Side-chain replacements in a nanobody against a DUF86 domain-containing protein

The nanobody covered a mostly helical surface on a DUF86 domain-containing protein from Methylocystaceae, where hydrophobic side chains lay among charged ones beside a short loop. Every complex described here was modelled, and every binding outcome was a prediction rather than a measurement.

Target sequence: MRRKTPLAPVGHMLESAVLALSYVEGMSKDDFVADRRTRQAVVMNLLIIGEMAGRLARDHNEFCAKYPDAPWLKMTSMRNRIAHGYFELDLDIVWDTVNYSLPELIAFLEPIHKELLRQDSRC

Starting nanobody: EVQLVESGGGLVQAGGSLRLFCAASGFIFSSYRYAWLRQAPGKRREWVALIRPKGGTLYADSVKDRFTISRDNAKNTVSLQMNSLKPEDTAIYFCARADLFGYDLWGQGTQVTVSS

A model of the two together, with the target as the first chain:
């Protein structure tokens, strides 16, 4: 059994952010709004990010405190909004999140993830 | 108390200009995205404009080149400059704070009425 560390949730957040960004590559906002399959795939990855951020805040609060610039609270509040209010999603915000917020999140998480991998590299 | 309060609404003639303000309090203003939305009588609320923490902006096609969203991080305010106003711009205008998926804090709204 692997010990509970922030490695897995951070890795899942990073993977989901990269996937969501890749799904909209080459699209306009109008293309995205019209493409239900892509919208659903993007939203699912954003939900995973929110769930993992919630786990980090709940299970690894000392880790989260080391990164006060990270938007942990903003990410953790979002899971319930999707689960209980999907039809009220703001596609304009989702589009801006994927194209603006996710690249910044990836740039933030990549060095953290690499350091966690280095700390967890034992056979 | 975490809140957004709009001001600056009123009656204006078609072709005129109006500037809306949104004052934020009770939270760290500079780290959020903000949007203006509007709701005309009998219609659904529609997005108008969005501004990012570092100043990048996005506009609905119906207001592009006529409206300008801006933010003042020192004063914790968002504003919307509305030029070349049309009767179709008549609505209640709302300021909203955005999270990653949508809006998690709303103002009460301010009425804008454009007469012909």
């Amino acid at each position: 059994m692997r010990r509970k560390t922030p490695l897995a949730p951070v890795g899942h957040m990073l993977e989901s952010a990269v996937l969501a960004l890749s799904y909209v590559e080459g699209m306009s906002k109008d293309d995205f709004v019209a493409d239900r399959r892509t919208r659903q795939a993007v939203v699912m990855n954003l939900l995973i990010i929110g769930e993992m951020a919630g786990r980090l805040a709940r299970d690894h609060n000392e880790f989260c405190a080391k990164y006060p610039d990270a938007p942990w609270l903003k990410m953790t509040s979002m899971r319930n909004r999707i689960a209980h209010g999907y039809f009220e999603l703001d596609l304009d915000i989702v589009w801006d999140t994927v194209n603006y917020s996710l690249p910044e999140l990836i740039a933030f998480l990549e060095p953290i993830h690499k350091e966690l991998l280095r700390q967890d590299s034992r056979c | 108390e975490v809140q957004l309060v709009e001001s600056g609404g009123g009656l204006v003639q078609a072709g005129g200009s109006l500037r809306l303000f949104c004052a934020a309090s009770g939270f760290i203003f500079s780290s959020y995205r903000y949007a203006w939305l509007r709701q005309a009588p009998g219609k659904r609320r529609e997005w108008v404009a969005l501004i990012r923490p570092k100043g990048g902006t996005l506009y609905a096609d119906s207001v592009k080149d006529r409206f300008t969203i801006s933010r003042d991080n020192a004063k914790n305010t968002v504003s919307l400059q509305m030029n070349s106003l049309k009767p179709e711009d008549t609505a209640i205008y709302f300021c909203a704070r955005a999270d990653l998926f949508g809006y998690d804090l709303w103002g009460q709204g301010t009425q804008v009425t454009v007469s012909s």

Residues are numbered sequentially along each chain, not by an antibody scheme. At the start, the binder's CDR3 placed Leu100 and Phe101 against a hydrophobic patch around target Met78, with Asp99 paired to target Arg81. Binder Arg33 in CDR1 and Arg52 in CDR2 formed salt bridges with target Asp96. Every replacement was in the binder, and each mutant was made from the running best and compared with it.

For the aspartate 99 to glycine mutant, predicted binding strength shrank. The aspartate had lain against target Arg81 in a salt bridge, and the mutant could not be placed with confidence. Losing the charge pair and loosening CDR3 were both plausible causes.

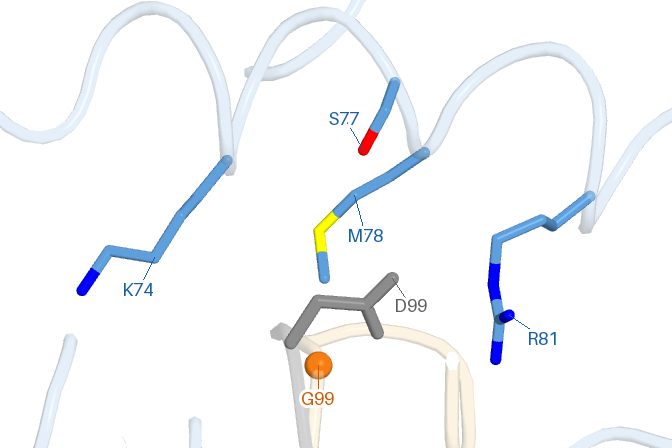
Aspartate 99 to glycine, overlaid on the earlier pose near target Met78 and Arg81, with the old side chain gray, the new one orange and target residues blue. The close-ups each come from a single predicted structure, whose polar contacts are dashed; the text goes by what most predictions agree on, which may be fewer bonds.

Phenylalanine 101 to valine was predicted to improve binding greatly. The ring had reached target Leu46, Leu47, Met78, Ile82 and Leu89. Valine gave up the first two, added Arg81 and Val94, and formed a backbone-to-backbone hydrogen bond with target Asp90, while binder Leu100 gained contact with target Lys74. The smaller side chain may have let the loop settle closer. This mutant became the running best.

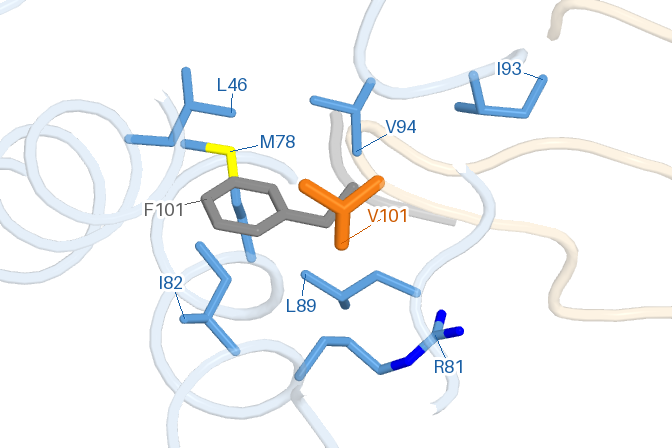
Phenylalanine 101 to valine, among target Met78, Arg81, Ile82, Leu89 and Val94.

With proline 53 to arginine, leucine 100 to phenylalanine and glycine 102 to serine, the modelled grip was about as tight as before. In CDR2, Arg53 made a salt bridge to target Glu104 where proline had had no steady partner. Phe100 kept leucine's contacts and added target Pro71 and Ser101, while Ser102, like glycine, only grazed the target. The extra contacts brought no net gain, and the mutant was set aside.

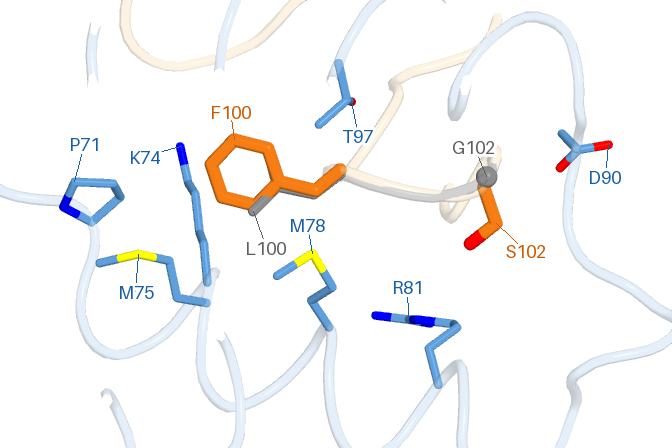
Leucine 100 to phenylalanine and glycine 102 to serine, near target Pro71, Met78, Arg81 and Asp90.

After alanine 98 to proline, again with leucine 100 to phenylalanine and glycine 102 to serine, predicted binding improved. Pro98 rested on target Ile93 as alanine had, and Phe100 again spread to target Pro71 and Ser101. The backbone hydrogen bond of binder Tyr103 moved from target Asp90 to Arg81, and binder Ser31 lost its bond to target Lys74. Proline may have stiffened CDR3 usefully, but no mutant isolated it. All three replacements entered the running best.

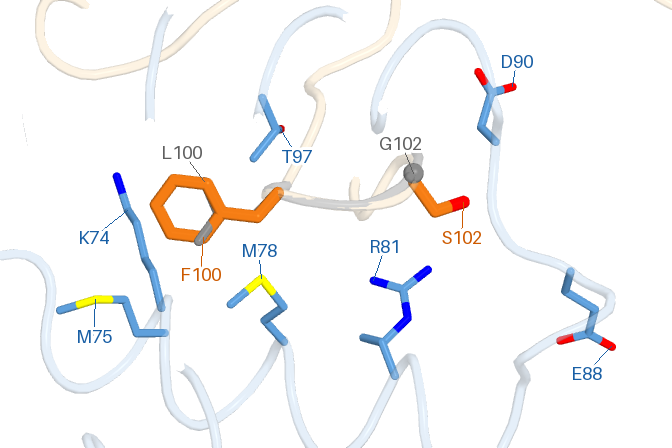
Leucine 100 to phenylalanine and glycine 102 to serine, near target Met75, Arg81, Glu88 and Thr97.

For arginine 52 to valine, computed binding strength fell sharply. The arginine had bridged to target Asp96 and leaned on target Tyr100. Valine has neither that charge nor that reach, which may explain why no reliable pose emerged.

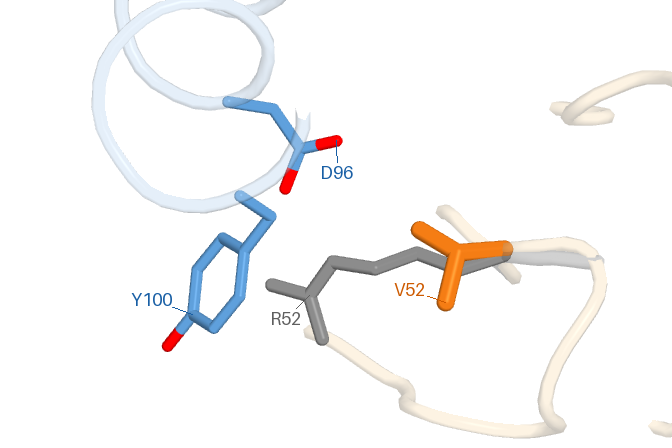
Arginine 52 to valine, overlaid on the earlier pose beside target Asp96 and Tyr100.

Serine 102 to phenylalanine was predicted to impair binding severely. Serine had skimmed target Arg81, Glu88, Asp90 and Ile93, whereas the ring pressed on Arg81, Ile82 and Leu89. Binder Phe100 lost its packing on target Thr97 and Ser101, and binder Val101 traded Arg81 for Thr97, suggesting that the added bulk displaced the loop.

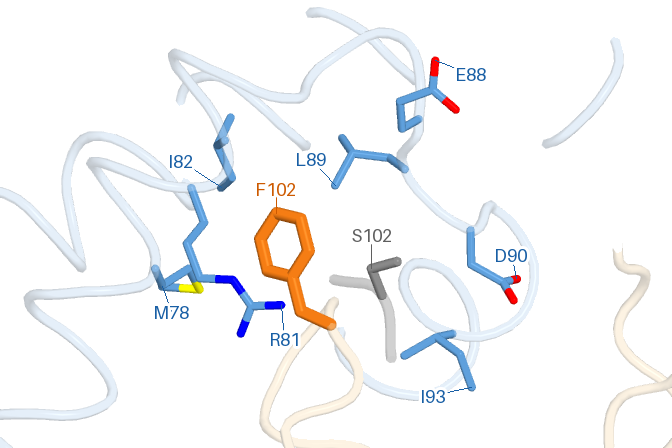
Serine 102 to phenylalanine, near target Arg81, Ile82 and Leu89.

The phenylalanine 100 to tyrosine mutant's predicted grip was neither tighter nor looser. The new ring lost target Pro71 but kept Lys74, Met75, Met78, Thr97 and Ser101, along with the backbone hydrogen bond to Thr97. The hydroxyl seemed tolerated but found no partner, and phenylalanine stayed.

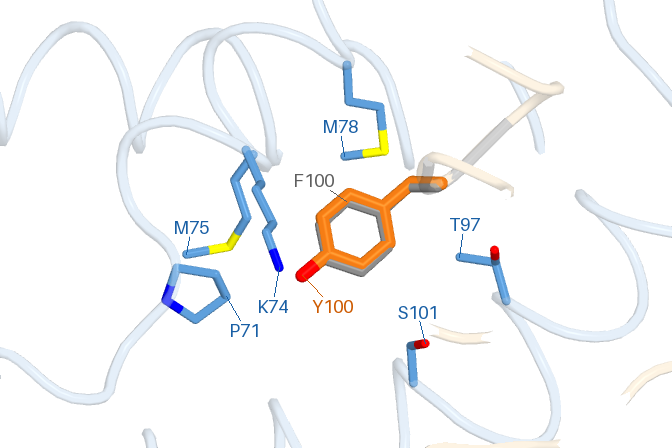
Phenylalanine 100 to tyrosine, among target Pro71, Met75, Met78 and Thr97.

After serine 102 to valine, modelled binding was much reduced. Valine turned serine's glancing contacts into packing on target Arg81 and Leu89, and binder Tyr103 lost its backbone hydrogen bond to Arg81. Even a short branched side chain appeared to crowd this spot.

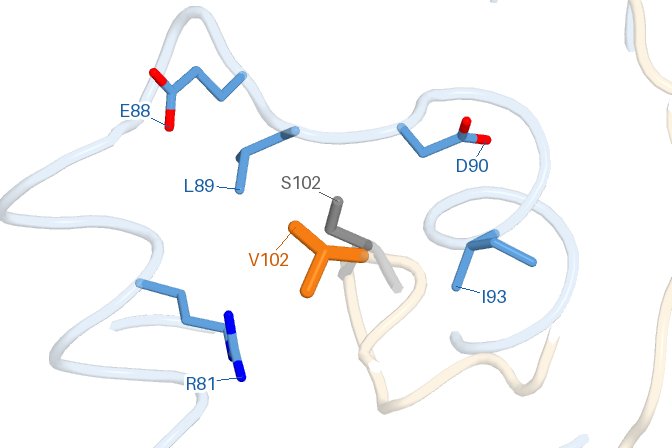
Serine 102 to valine, beside target Arg81, Leu89 and Asp90.

For serine 102 to leucine, predicted binding strength dropped steeply. Leucine packed only against target Arg81, and the same Tyr103 bond disappeared. Moving the branch farther from the backbone apparently gave no relief.

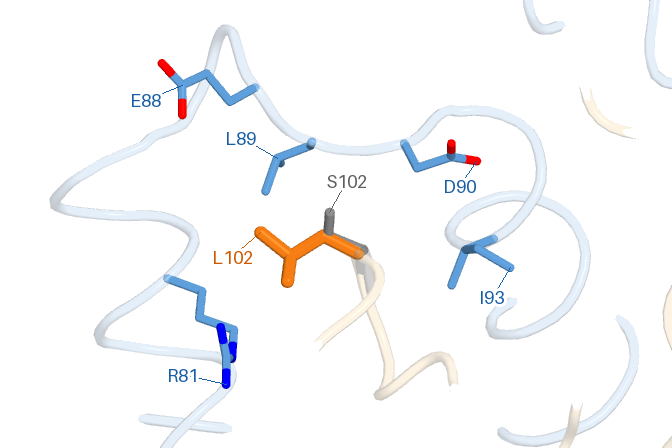
Serine 102 to leucine, beside target Arg81, Glu88 and Leu89.

Serine 102 to methionine was computed to weaken binding a great deal. Methionine lay on target Arg81 and Leu89, and binder Asp99 gained packing on Arg81, but the Tyr103 bond was lost again. Since this side chain is flexible and unbranched, bulk or hydrophobicity looked a likelier problem than shape.

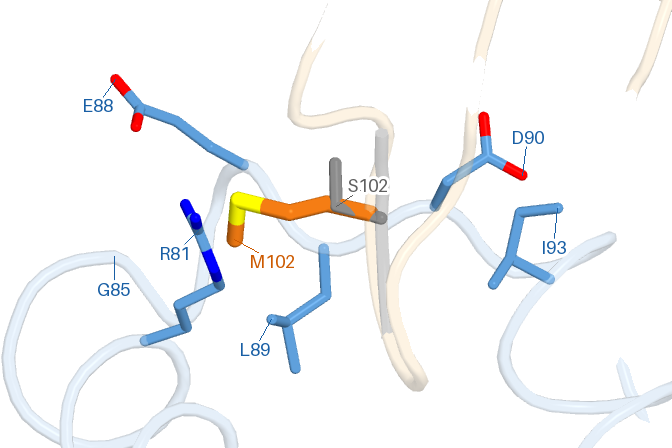
Serine 102 to methionine, near target Arg81, Gly85 and Leu89.

With leucine 50 to histidine, proline 98 to leucine and phenylalanine 100 to tryptophan, the computed grip was far looser. His50 in CDR2 lost leucine's contact with target Asp96, while Leu98 stayed on target Ile93. Trp100 reached target Leu105 but left Pro71 and Lys74. The binder's framework Trp47 also parted from target Asp92, and its Tyr103 lost contacts with target Arg81 and Asp90. No single replacement could be blamed.

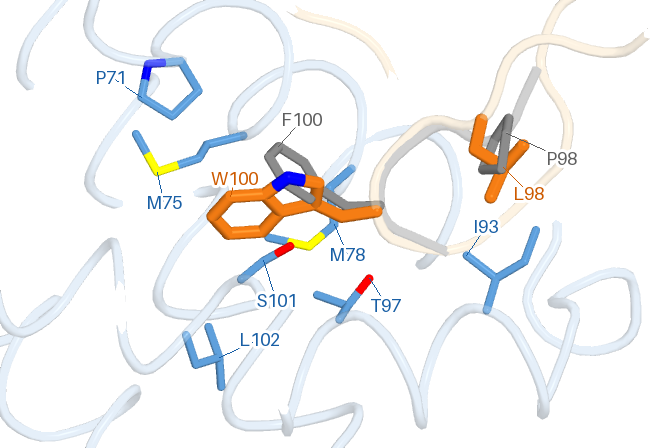
Phenylalanine 100 to tryptophan and proline 98 to leucine, near target Met75, Met78, Ile93 and Thr97.

After serine 31 to glutamine, arginine 33 to tyrosine and tyrosine 103 to leucine, predicted binding was greatly reduced, with no dependable pose. Ser31 had only brushed target Lys74, but Arg33 had bonded to target Asp96 and Thr97, and Tyr103 had covered target Asp90 and Ile93. Either of the latter replacements could have been costly, though their effects were not separated.

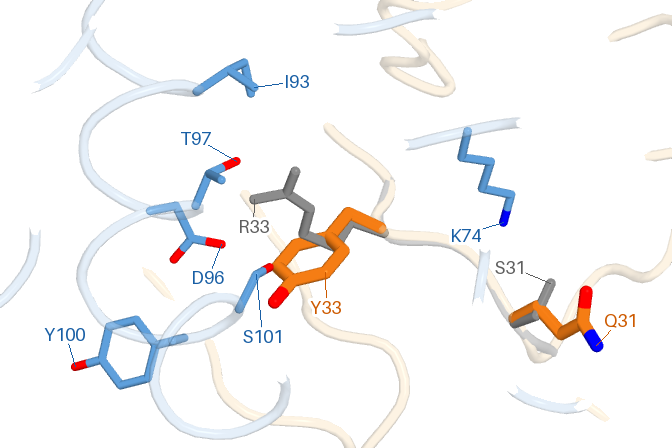
Arginine 33 to tyrosine and serine 31 to glutamine, overlaid on the earlier pose near target Lys74, Asp96 and Thr97.

For arginine 52 to tyrosine, modelled binding strength declined sharply. Tyrosine still touched target Tyr100 and hydrogen-bonded to target Asp96, but the salt bridge was gone, and binder Trp47 and Leu50 lost their contacts with target Asp92 and Asp96. Together with the valine result, this suggested that the position needed positive charge on a long side chain.

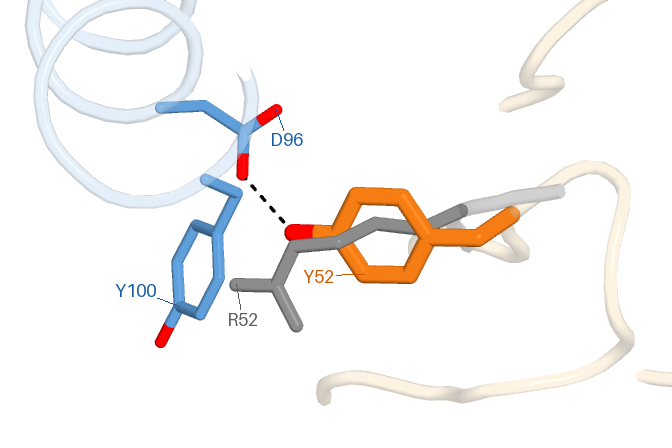
Arginine 52 to tyrosine, beside target Asp96 and Tyr100.

Tyrosine 103 to tryptophan was predicted to impair binding. This CDR3 residue kept its packing on target Asp90 and Ile93 and its backbone bond to Arg81, and even added a hydrogen bond to Asp90. Binder Leu50 slipped off target Asp96, but the contacts did not clearly explain the decline.

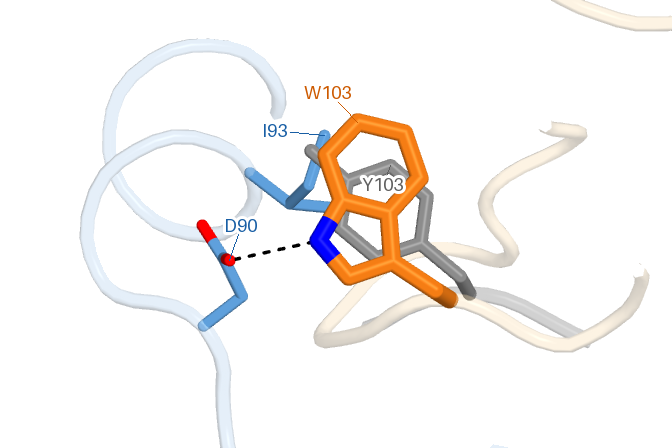
Tyrosine 103 to tryptophan, against target Asp90 and Ile93.

The serine 102 to alanine mutant's predicted grip was looser, though it suffered less than with the larger replacements. Alanine skimmed much the same target residues as serine. Binder Ser31 regained its backbone bond to target Lys74, while binder Trp47 left target Asp92. Size could not account for this result, so serine's polarity may have suited the charged surroundings.

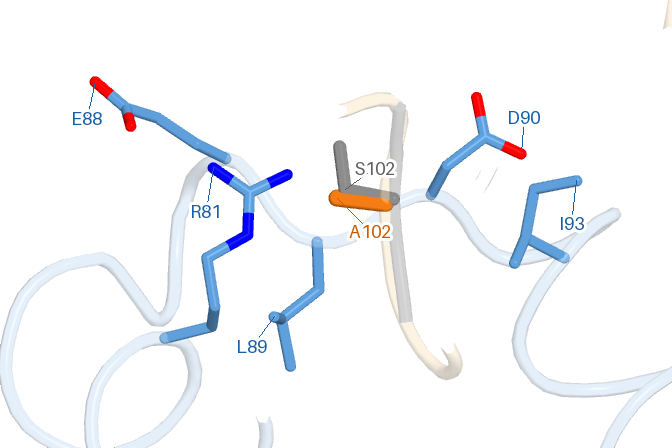
Serine 102 to alanine, near target Arg81, Glu88 and Asp90.

After serine 31 to alanine, leucine 50 to lysine and phenylalanine 100 to tyrosine, computed binding was heavily reduced. Ala31 stayed marginal, and binder Tyr100 behaved as it had when it was harmless alone. Lys50 formed a salt bridge with target Asp96, but binder Arg33 and Arg52 both lost theirs. Competition for that carboxylate was a plausible cause, although the lysine was never tested alone.

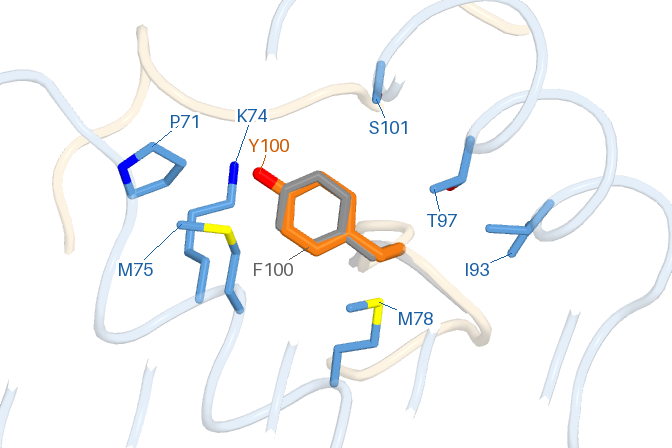
Phenylalanine 100 to tyrosine, near target Lys74, Met75, Met78 and Thr97.

For leucine 58 to serine, predicted binding strength grew. This CDR2 leucine had hardly reached target Asp96, and serine made only faint contact with Asp96 and target Tyr100. The contacts offered little explanation, though a small polar residue may have suited this acidic edge. The serine joined the running best.

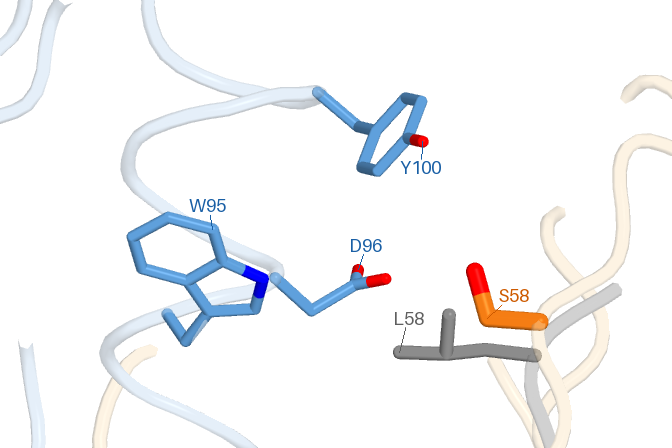
Leucine 58 to serine, near target Trp95, Asp96 and Tyr100.

Arginine 52 to serine, aspartate 99 to isoleucine and phenylalanine 100 to leucine together were predicted to impair binding badly, and the pose became uncertain. The mutant gave up the side chains that bridged to target Asp96 and Arg81, and shrank the one covering target Met75 and Met78. Earlier single replacements at 52 and 99 made the lost charges the likelier cause.

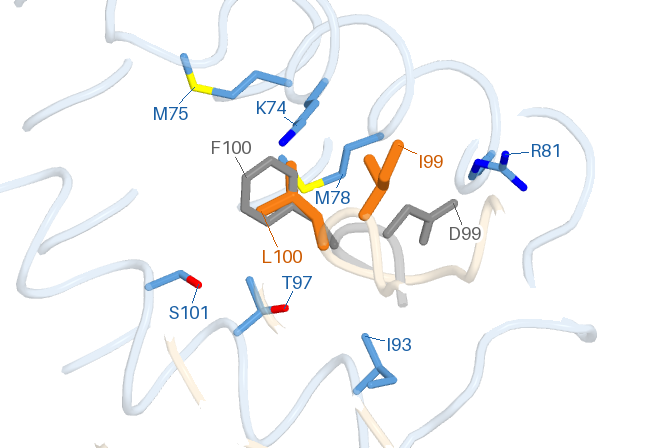
Phenylalanine 100 to leucine and aspartate 99 to isoleucine, overlaid on the earlier pose near target Met75, Met78 and Arg81.

The serine 58 to threonine mutant's modelled grip was essentially unchanged. Both residues sat just at the fringe of target Asp96 and Tyr100, apparently leaving room for the extra methyl group. Serine was retained.

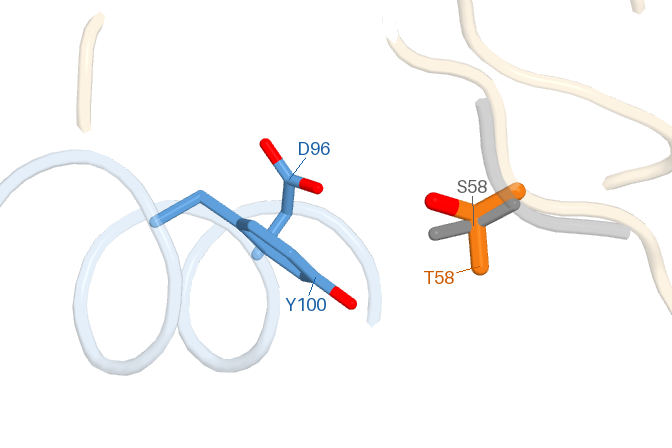
Serine 58 to threonine, near target Asp96 and Tyr100.

The best design overall carried leucine 58 to serine, alanine 98 to proline, leucine 100 to phenylalanine, phenylalanine 101 to valine and glycine 102 to serine. It was predicted to bind far better than the starting nanobody, with a confidently modelled interface.

Final nanobody: EVQLVESGGGLVQAGGSLRLFCAASGFIFSSYRYAWLRQAPGKRREWVALIRPKGGTSYADSVKDRFTISRDNAKNTVSLQMNSLKPEDTAIYFCARPDFVSYDLWGQGTQVTVSS

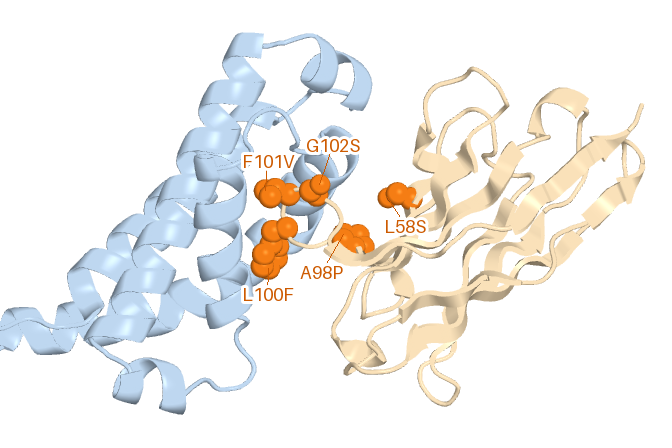
The final complex, with the target pale blue, the binder pale orange and the side chains that differ from the start as orange spheres.

The predictions favored a compact hydrophobic CDR3 tip held between charge pairs. At binder position 101, valine was much preferred to phenylalanine against target Met78, Ile82, Leu89 and Val94. Position 100 took phenylalanine or tyrosine over target Met75, Met78 and Thr97, though an advantage over leucine was never isolated. Pro98 and Tyr103 covered target Ile93. On either side, the models favored binder Asp99 opposite target Arg81, and Arg52 opposite target Asp96, where Arg33 also paired. Small polar residues suited the margins, with serine at 102 and serine or threonine at 58.

The predictions argued against hydrophobic side chains at 102, tryptophan at 103 and removing the charge at 52 or 99, and less certainly against another positive charge at 50. Added contacts often came without any predicted gain, so the better guide was whether a replacement left the existing salt bridges and the seating of CDR3 intact.